# A nanobody against an RNase H type-1 domain-containing protein

The target, an RNase H type-1 domain-containing protein: MKVYTDGSGNGKVCYVTADGRVRIKEYENVTNNEAEYLAVLLAVKELKGNLDVYSDSQLVVQQLNRKWSIRKDRLRKYAEMIWKHCEHRRVRFYWIPREKNPAGKVLG

The starting binder, a 115-residue nanobody: EVQLVESGGGLVQTGDSLRLSCAASGSTGRIIVMAWFRQAPGKQRELVARVIGETFKTYADFAKVRFTISRDTAKQTVYLQMSSLRPEDTAVYYCAVLYDEEEYWGQGTQVTVSS

The two are predicted to dock like this:
């Protein structure tokens, strides 16, 4: 199932599924990059089965695909939590342009 | 490839109502985002209303009270119900969708509101 994620530095995160589910959650005291990670974490925690996860953050996508190192401790913890939720299923992470991300239109 | 066919535009008087329709074809799955934009002469294209998924709706400020967006998922159709129309609503109204990470646009339908 395709799922689109977006996170904002004001602490709002969102996922939108291909079947039209919209989920919004707020977090306090998070950076833009932390919010982007938390949006992905929320999606993989709440949605089951195989997922194709879309984000407009190159950093999050490349770090979750293990192509970039993760130097910030909080981001590494989020990535490890995400990978743990993906252990017994196929979850793939893809980048998309911001203008093509339905989740960004929810938070916008 | 998604194709969009708009209908329902025309010439109306101040205070009238009008319903725009946009039928989408050529998708094999659910269209996640359906929207209406408008462009008046000499102005930038602007969002009127958007529906995301089945029921999550957003409106431009000028549209919040007078316009209602809705969709019929079975028909792959999005509607814009416009009421209490004013001359400043005169514009070409465009249907747009986001499907499978691509944007698709209709050719537009003219709405003209006379005083």
């Amino acid at each position: 199932m395709k799922v689109y994620t977006d996170g904002s530095g004001n602490g709002k995160v969102c996922y939108v599924t291909a079947d039209g589910r919209v989920r919004i959650k707020e977090y306090e005291n998070v950076t833009n990059n932390e919010a982007e990670y938390l949006a992905v974490l929320l999606a993989v925690k709440e949605l089951k089965g195989n997922l194709d996860v879309y984000s407009d953050s190159q950093l999050v996508v490349q770090q979750l695909n293990r192509k970039w190192s993760i130097r910030k401790d909080r981001l590494r913890k989020y990535a490890e939590m995400i990978w743990k939720h993906c252990e017994h299923r196929r979850v793939r992470f893809y980048w998309i342009p911001r203008e093509k991300n339905p989740a960004g239109k929810v938070l916008g | 490839e998604v194709q969009l066919v708009e209908s329902g535009g025309g010439l109306v008087q101040t205070g009238d109502s009008l319903r725009l329709s946009c039928a989408a074809s050529g998708s094999t799955g659910r269209i996640i985002v359906m929207a209406w934009f408008r462009q008046a002469p000499g102005k930038q294209r602007e969002l009127v209303a958007r529906v995301i998924g089945e029921t999550f709706k957003t409106y431009a400020d000028f549209a919040k009270v007078r316009f209602t967006i809705s969709r019929d998922t079975a028909k792959q159709t999005v509607y814009l119900q416009m009421s209490s129309l004013r001359p400043e609503d005169t514009a070409v109204y465009y249907c747009a969708v986001l499907y499978d990470e691509e944007e698709y646009w209709g050719q537009g339908t003219q709405v003209t509101v006379s005083s």

The site combines target strands (Y4, V16, T17, G20, V22, I24, I96), loops (A18, D19, E99, K100) and helical residues (P102, K105, V106). Nonpolar side chains offer packing surfaces, while nearby lysines offer partners for acids. Numbering is sequential along each chain, without antibody conventions.

All structures and binding effects here are computed, not measured. Each trial makes replacements in the working design, the best binder so far.

## Trial 1: L98A and D100E

L98A with D100E greatly underperforms the starting design in silico. In the binder's CDR3, L98 packs against target K100 and P102, and D100 forms a salt bridge with target K2. Alanine removes most of that packing surface and glutamate moves the charge outward. Either could matter, but the variant has no reliable pose to inspect.

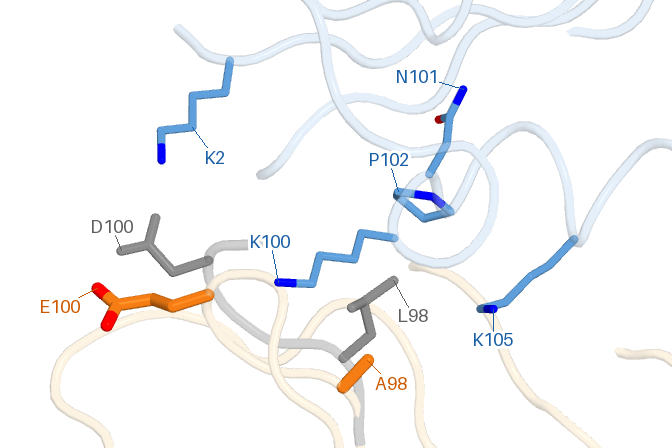
L98A and D100E near target K2, K100 and P102, with old side chains gray, new ones orange and target residues blue. Each close-up shows one of several predicted models, with close polar atoms joined by dashes; some don't hold up in repeat predictions, and the text doesn't count them.

## Trial 2: I32P and E101L

Pairing I32P with E101L is predicted to weaken binding severely. CDR1's I32 rests on target Y4, A18 and P102, while CDR3's E101 pairs with target K2, hydrogen-bonds to Y4 and packs against Y4 and Y54. Proline may distort CDR1, and leucine cannot make those polar bonds. The variant's placement is uncertain.

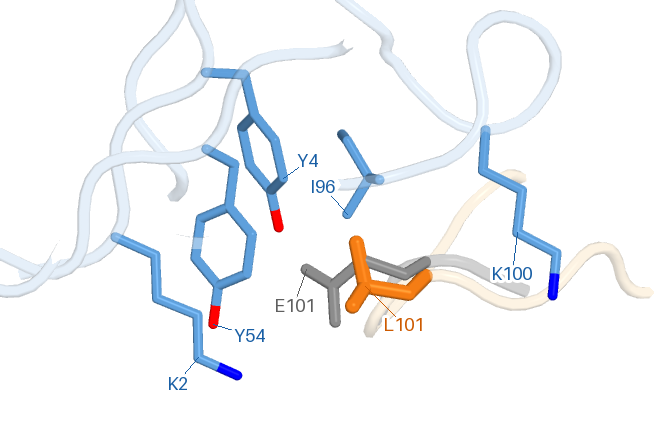
E101L beside target K2, Y4, Y54 and I96.

## Trial 3: R50E and E102D

R50E plus E102D ranks far lower. CDR2's R50 packs against target K105 despite their like charges, so an acid looks attractive on paper. However, binder E102 bridges to target K100, and aspartate has less reach. With no dependable pose, lost packing and a lost bridge both remain possible explanations.

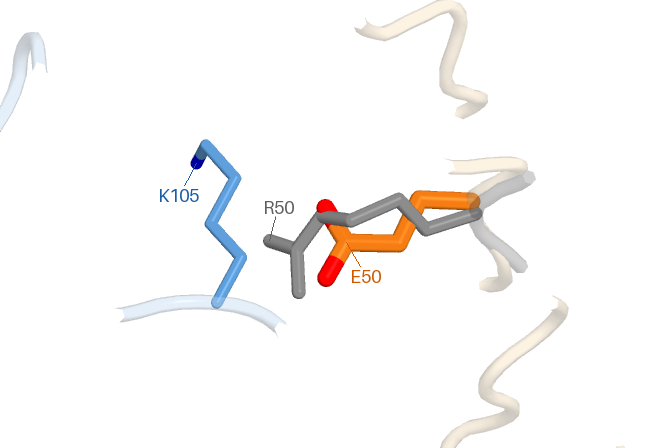
R50E beside target K105.

## Trial 4: F56Y and E102G

F56Y and E102G together are expected to hurt. CDR2's F56 lies on target V22, I24 and V106, a greasy patch that may not welcome a hydroxyl. Glycine also removes the binder's acid facing target K100. The model cannot place this variant confidently.

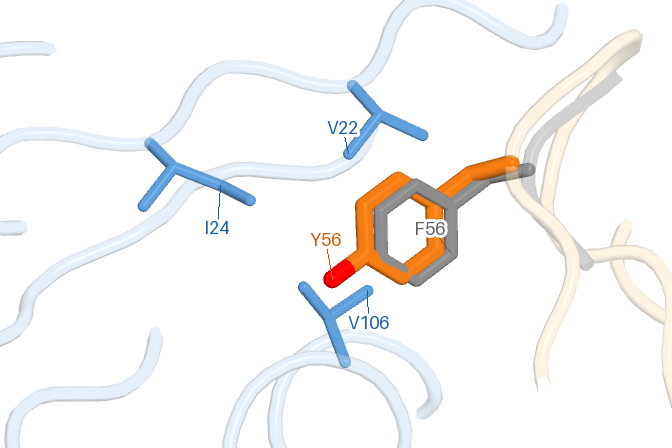
F56Y against target V22, I24 and V106.

## Trial 5: I52L and D100Y

The combination of I52L and D100Y is predicted to be very harmful. CDR2's I52 packs against target K105 and V106, where leucine's different branching may fit poorly, and tyrosine gives up the salt bridge to target K2. No trustworthy pose emerges.

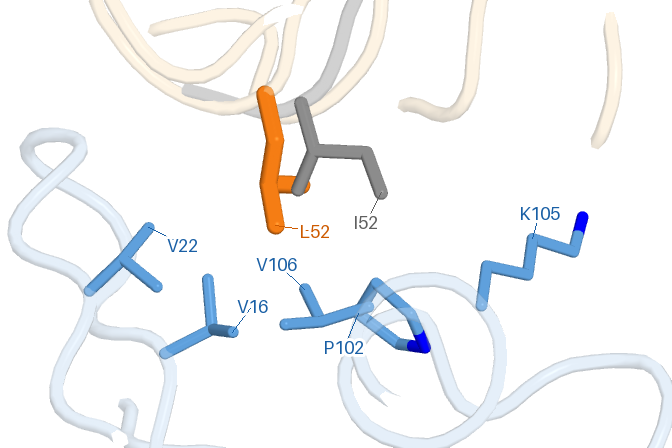
I52L near target V16, K105 and V106.

## Trial 6: I32M and R50Q

With I32M and R50Q, the binder ranks lower. Methionine brings flexibility to the contact with target Y4, A18 and P102, perhaps at a cost. Glutamine removes the like charge beside target K105, but any relief is insufficient to carry the pair, whose pose stays unresolved.

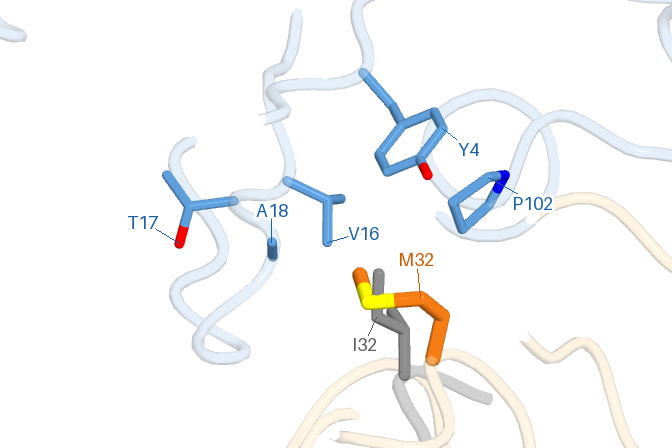
I32M among target Y4, A18 and P102.

## Trial 7: I32W and R50N

I32W with R50N is expected to hurt badly, and yields no convincing pose. Tryptophan may be too bulky for isoleucine's place by target Y4 and A18, while asparagine may be too short to reproduce arginine's packing on target K105.

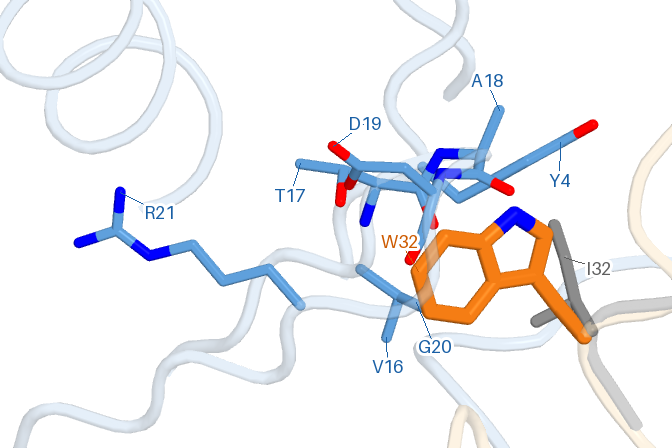
I32W near target Y4 and V16 through R21, with the variant laid onto the earlier design's pose.

## Trial 8: I52A and L98N

Predicted binding weakens sharply with I52A and L98N. Alanine trims the side chain covering target K105 and V106, and asparagine puts a polar group by target K100 and P102. Lost nonpolar packing is a plausible cause, though the new arrangement is undetermined.

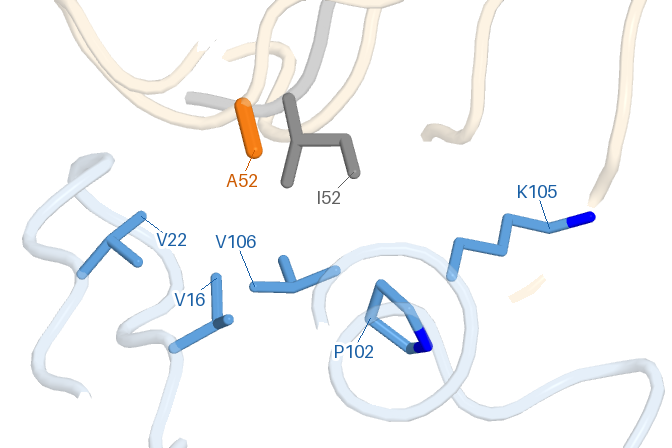
I52A near target V16, K105 and V106.

## Trial 9: I32S and E101D

I32S alongside E101D underperforms by a wide margin in silico. Serine offers little surface to target Y4, A18 and P102, and aspartate may fall short of target K2 and Y4. The pose is too uncertain to check either idea.

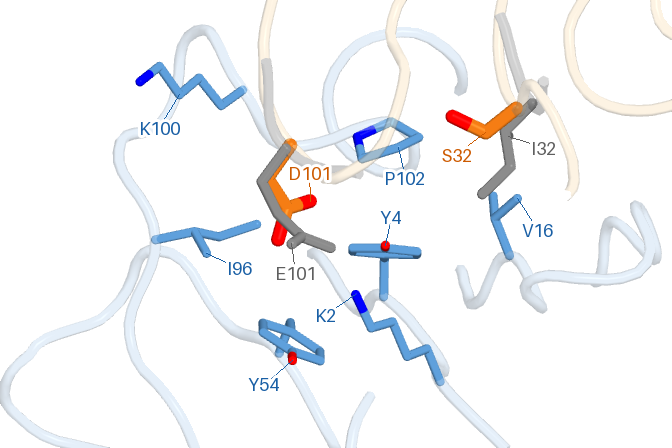
E101D and I32S near target K2, Y4 and P102, with the variant overlaid on the earlier pose.

## Trial 10: I52Y and G53R

I52Y and G53R rank much lower as a pair. Both enlarge CDR2, where I52 already meets target K105 and V106 and G53 just grazes target G20. Crowding seems likely, although no firm pose confirms it.

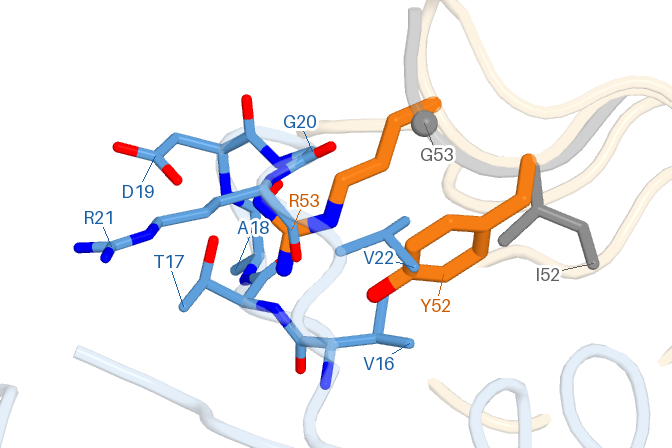
I52Y and G53R near target V16 through V22, with the variant superposed on the earlier pose.

## Trial 11: R30W and L98H

R30W combined with L98H is predicted to weaken binding greatly. CDR1's R30 packs against target D19, and binder L98 against target K100 and P102. Rigid rings may suit these spots less well than the original chains, but the model settles on no clear pose. None of the replacements so far is kept.

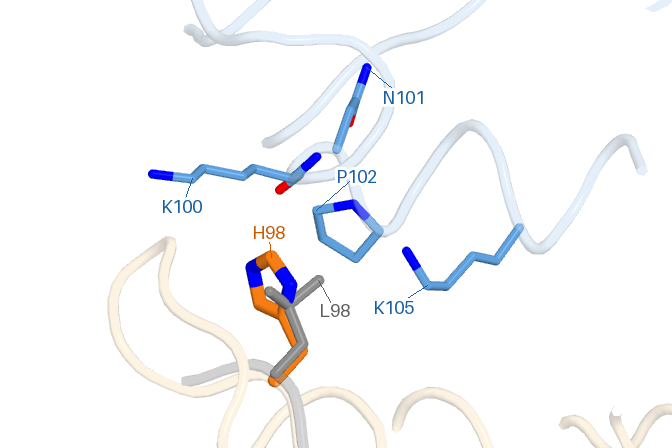
L98H beside target K100, P102 and K105.

## Trial 12: R30L and I32L

R30L with I32L outperforms the starting design in silico. Binder L30 still packs against target D19. L32 keeps target Y4, A18 and P102 and adds V16 and T17. Elsewhere, binder I52 gains target V16, while binder E101 loses target Y54. Leucine's shape may fill this nonpolar surface better, though the two replacements share the credit. This becomes the working design.

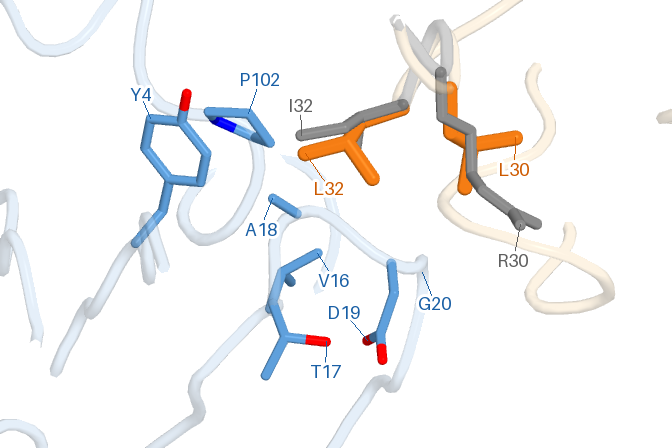
I32L and R30L near target Y4, V16, T17, A18, D19 and P102.

## Trial 13: L32Q and L98V

L32Q plus L98V ranks far below the new working design. Glutamine brings an amide to the largely nonpolar surface around target Y4 and V16, and valine shortens the reach toward target K100 and P102. Both could loosen packing. The variant lacks a credible pose and is dropped.

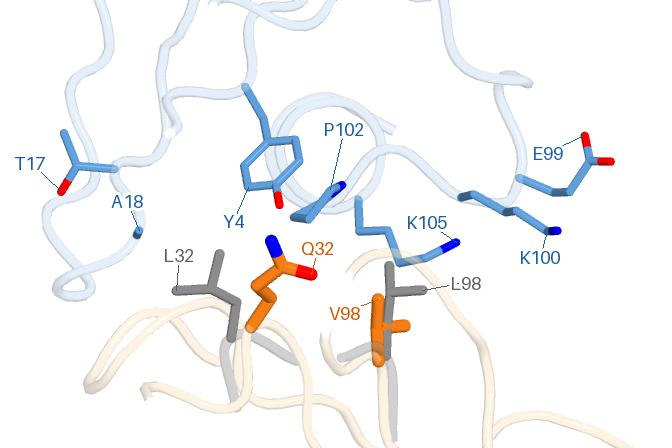
L32Q and L98V near target Y4, A18, K100 and P102, with the variant placed on the earlier pose.

## Trial 14: L32A and D100N

Together, L32A and D100N are expected to do substantial harm. Alanine probably cannot span target Y4, V16 and P102 as leucine does, and asparagine neutralizes the partner of target K2. Placement is again unreliable, and the working design stands.

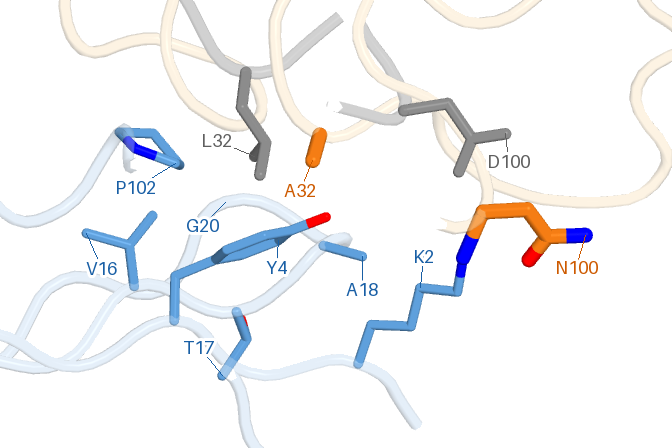
L32A and D100N near target K2, Y4, V16 and P102.

## Trial 15: E54V and E103D

E54V with E103D is predicted to strengthen binding. CDR2's E54 only brushes target G20, whereas V54 packs against it and makes a backbone-to-backbone hydrogen bond, perhaps because valine favors a suitable loop conformation. CDR3's E103 scarcely reaches target E99, but D103 bridges to target K100, taking over from binder E102. Since that bridge only changes hands, the G20 contact is a tempting but unproven explanation. Both replacements are kept.

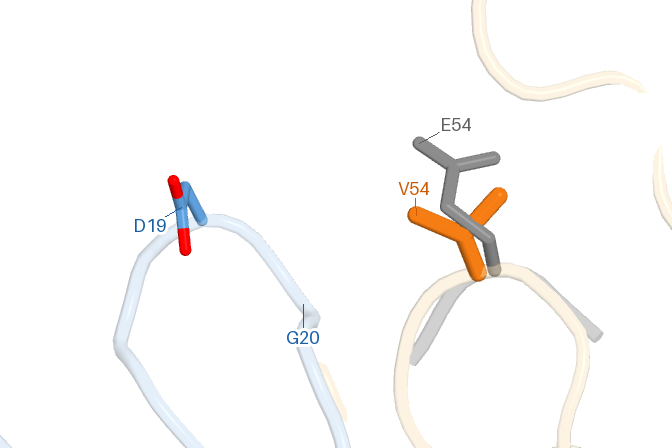
E54V beside target D19 and G20.

## Trial 16: E101L and E102K

E101L and E102K together rank higher than the working design and are carried forward. Binder position 101 trades its contacts with target K2 and Y4 for packing on target I96, and binder D100 also loses its bridge to K2. Binder E102 has no steady contact by now, and lysine there only skims target K100. Nonpolar packing apparently can stand in for those polar bonds. E101L also appears in trial 2, which casts suspicion on I32P there, although the backgrounds differ.

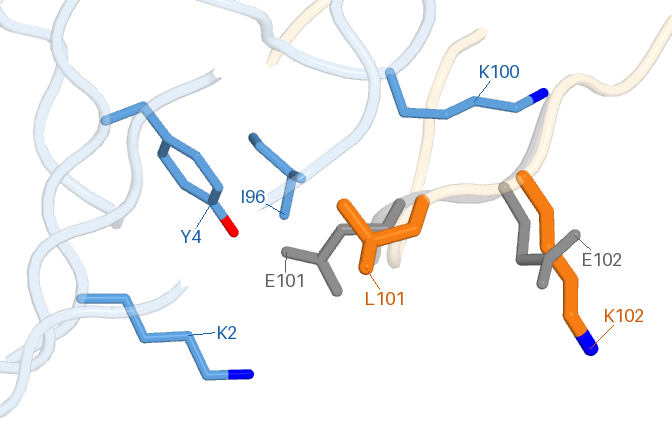
E101L and E102K near target K2, Y4, I96 and K100.

## What this target wants from a binder

The best design overall, from trial 16, is: EVQLVESGGGLVQTGDSLRLSCAASGSTGLILVMAWFRQAPGKQRELVARVIGVTFKTYADFAKVRFTISRDTAKQTVYLQMSSLRPEDTAVYYCAVLYDLKDYWGQGTQVTVSS

It carries R30L, I32L, E54V, E101L, E102K and E103D, ranks far higher than the start, and has a confidently predicted interface.

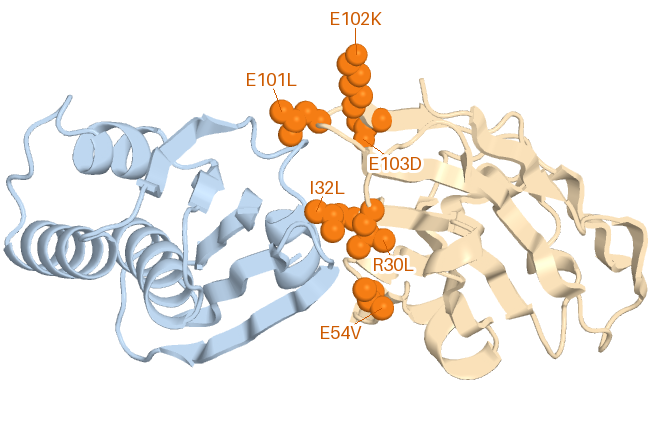
The final complex, with target pale blue, binder pale orange and side chains that differ from the start as orange spheres.

The predictions favor a mostly nonpolar binder face. L32 covers target Y4, V16, A18 and P102, while V33 and L98 flank P102. I52 meets target V16, K105 and V106, and F56 covers V22, I24 and V106. Leucines at binder positions 30 and 101 pack against target D19 and I96.

The favored polar contacts are a backbone hydrogen bond from binder V54 to target G20 and an acid, here D103, facing target K100. Salt bridges to target K2 appear dispensable in the final setting. Binder R50 stays against target K105 despite the like charge, as every pair replacing it ranks lower.

The predictions argue against small, polar or very bulky residues, proline or methionine at binder position 32, and against disturbing I52, F56 or L98. Because every trial changes two residues, these preferences remain inferences from pairs.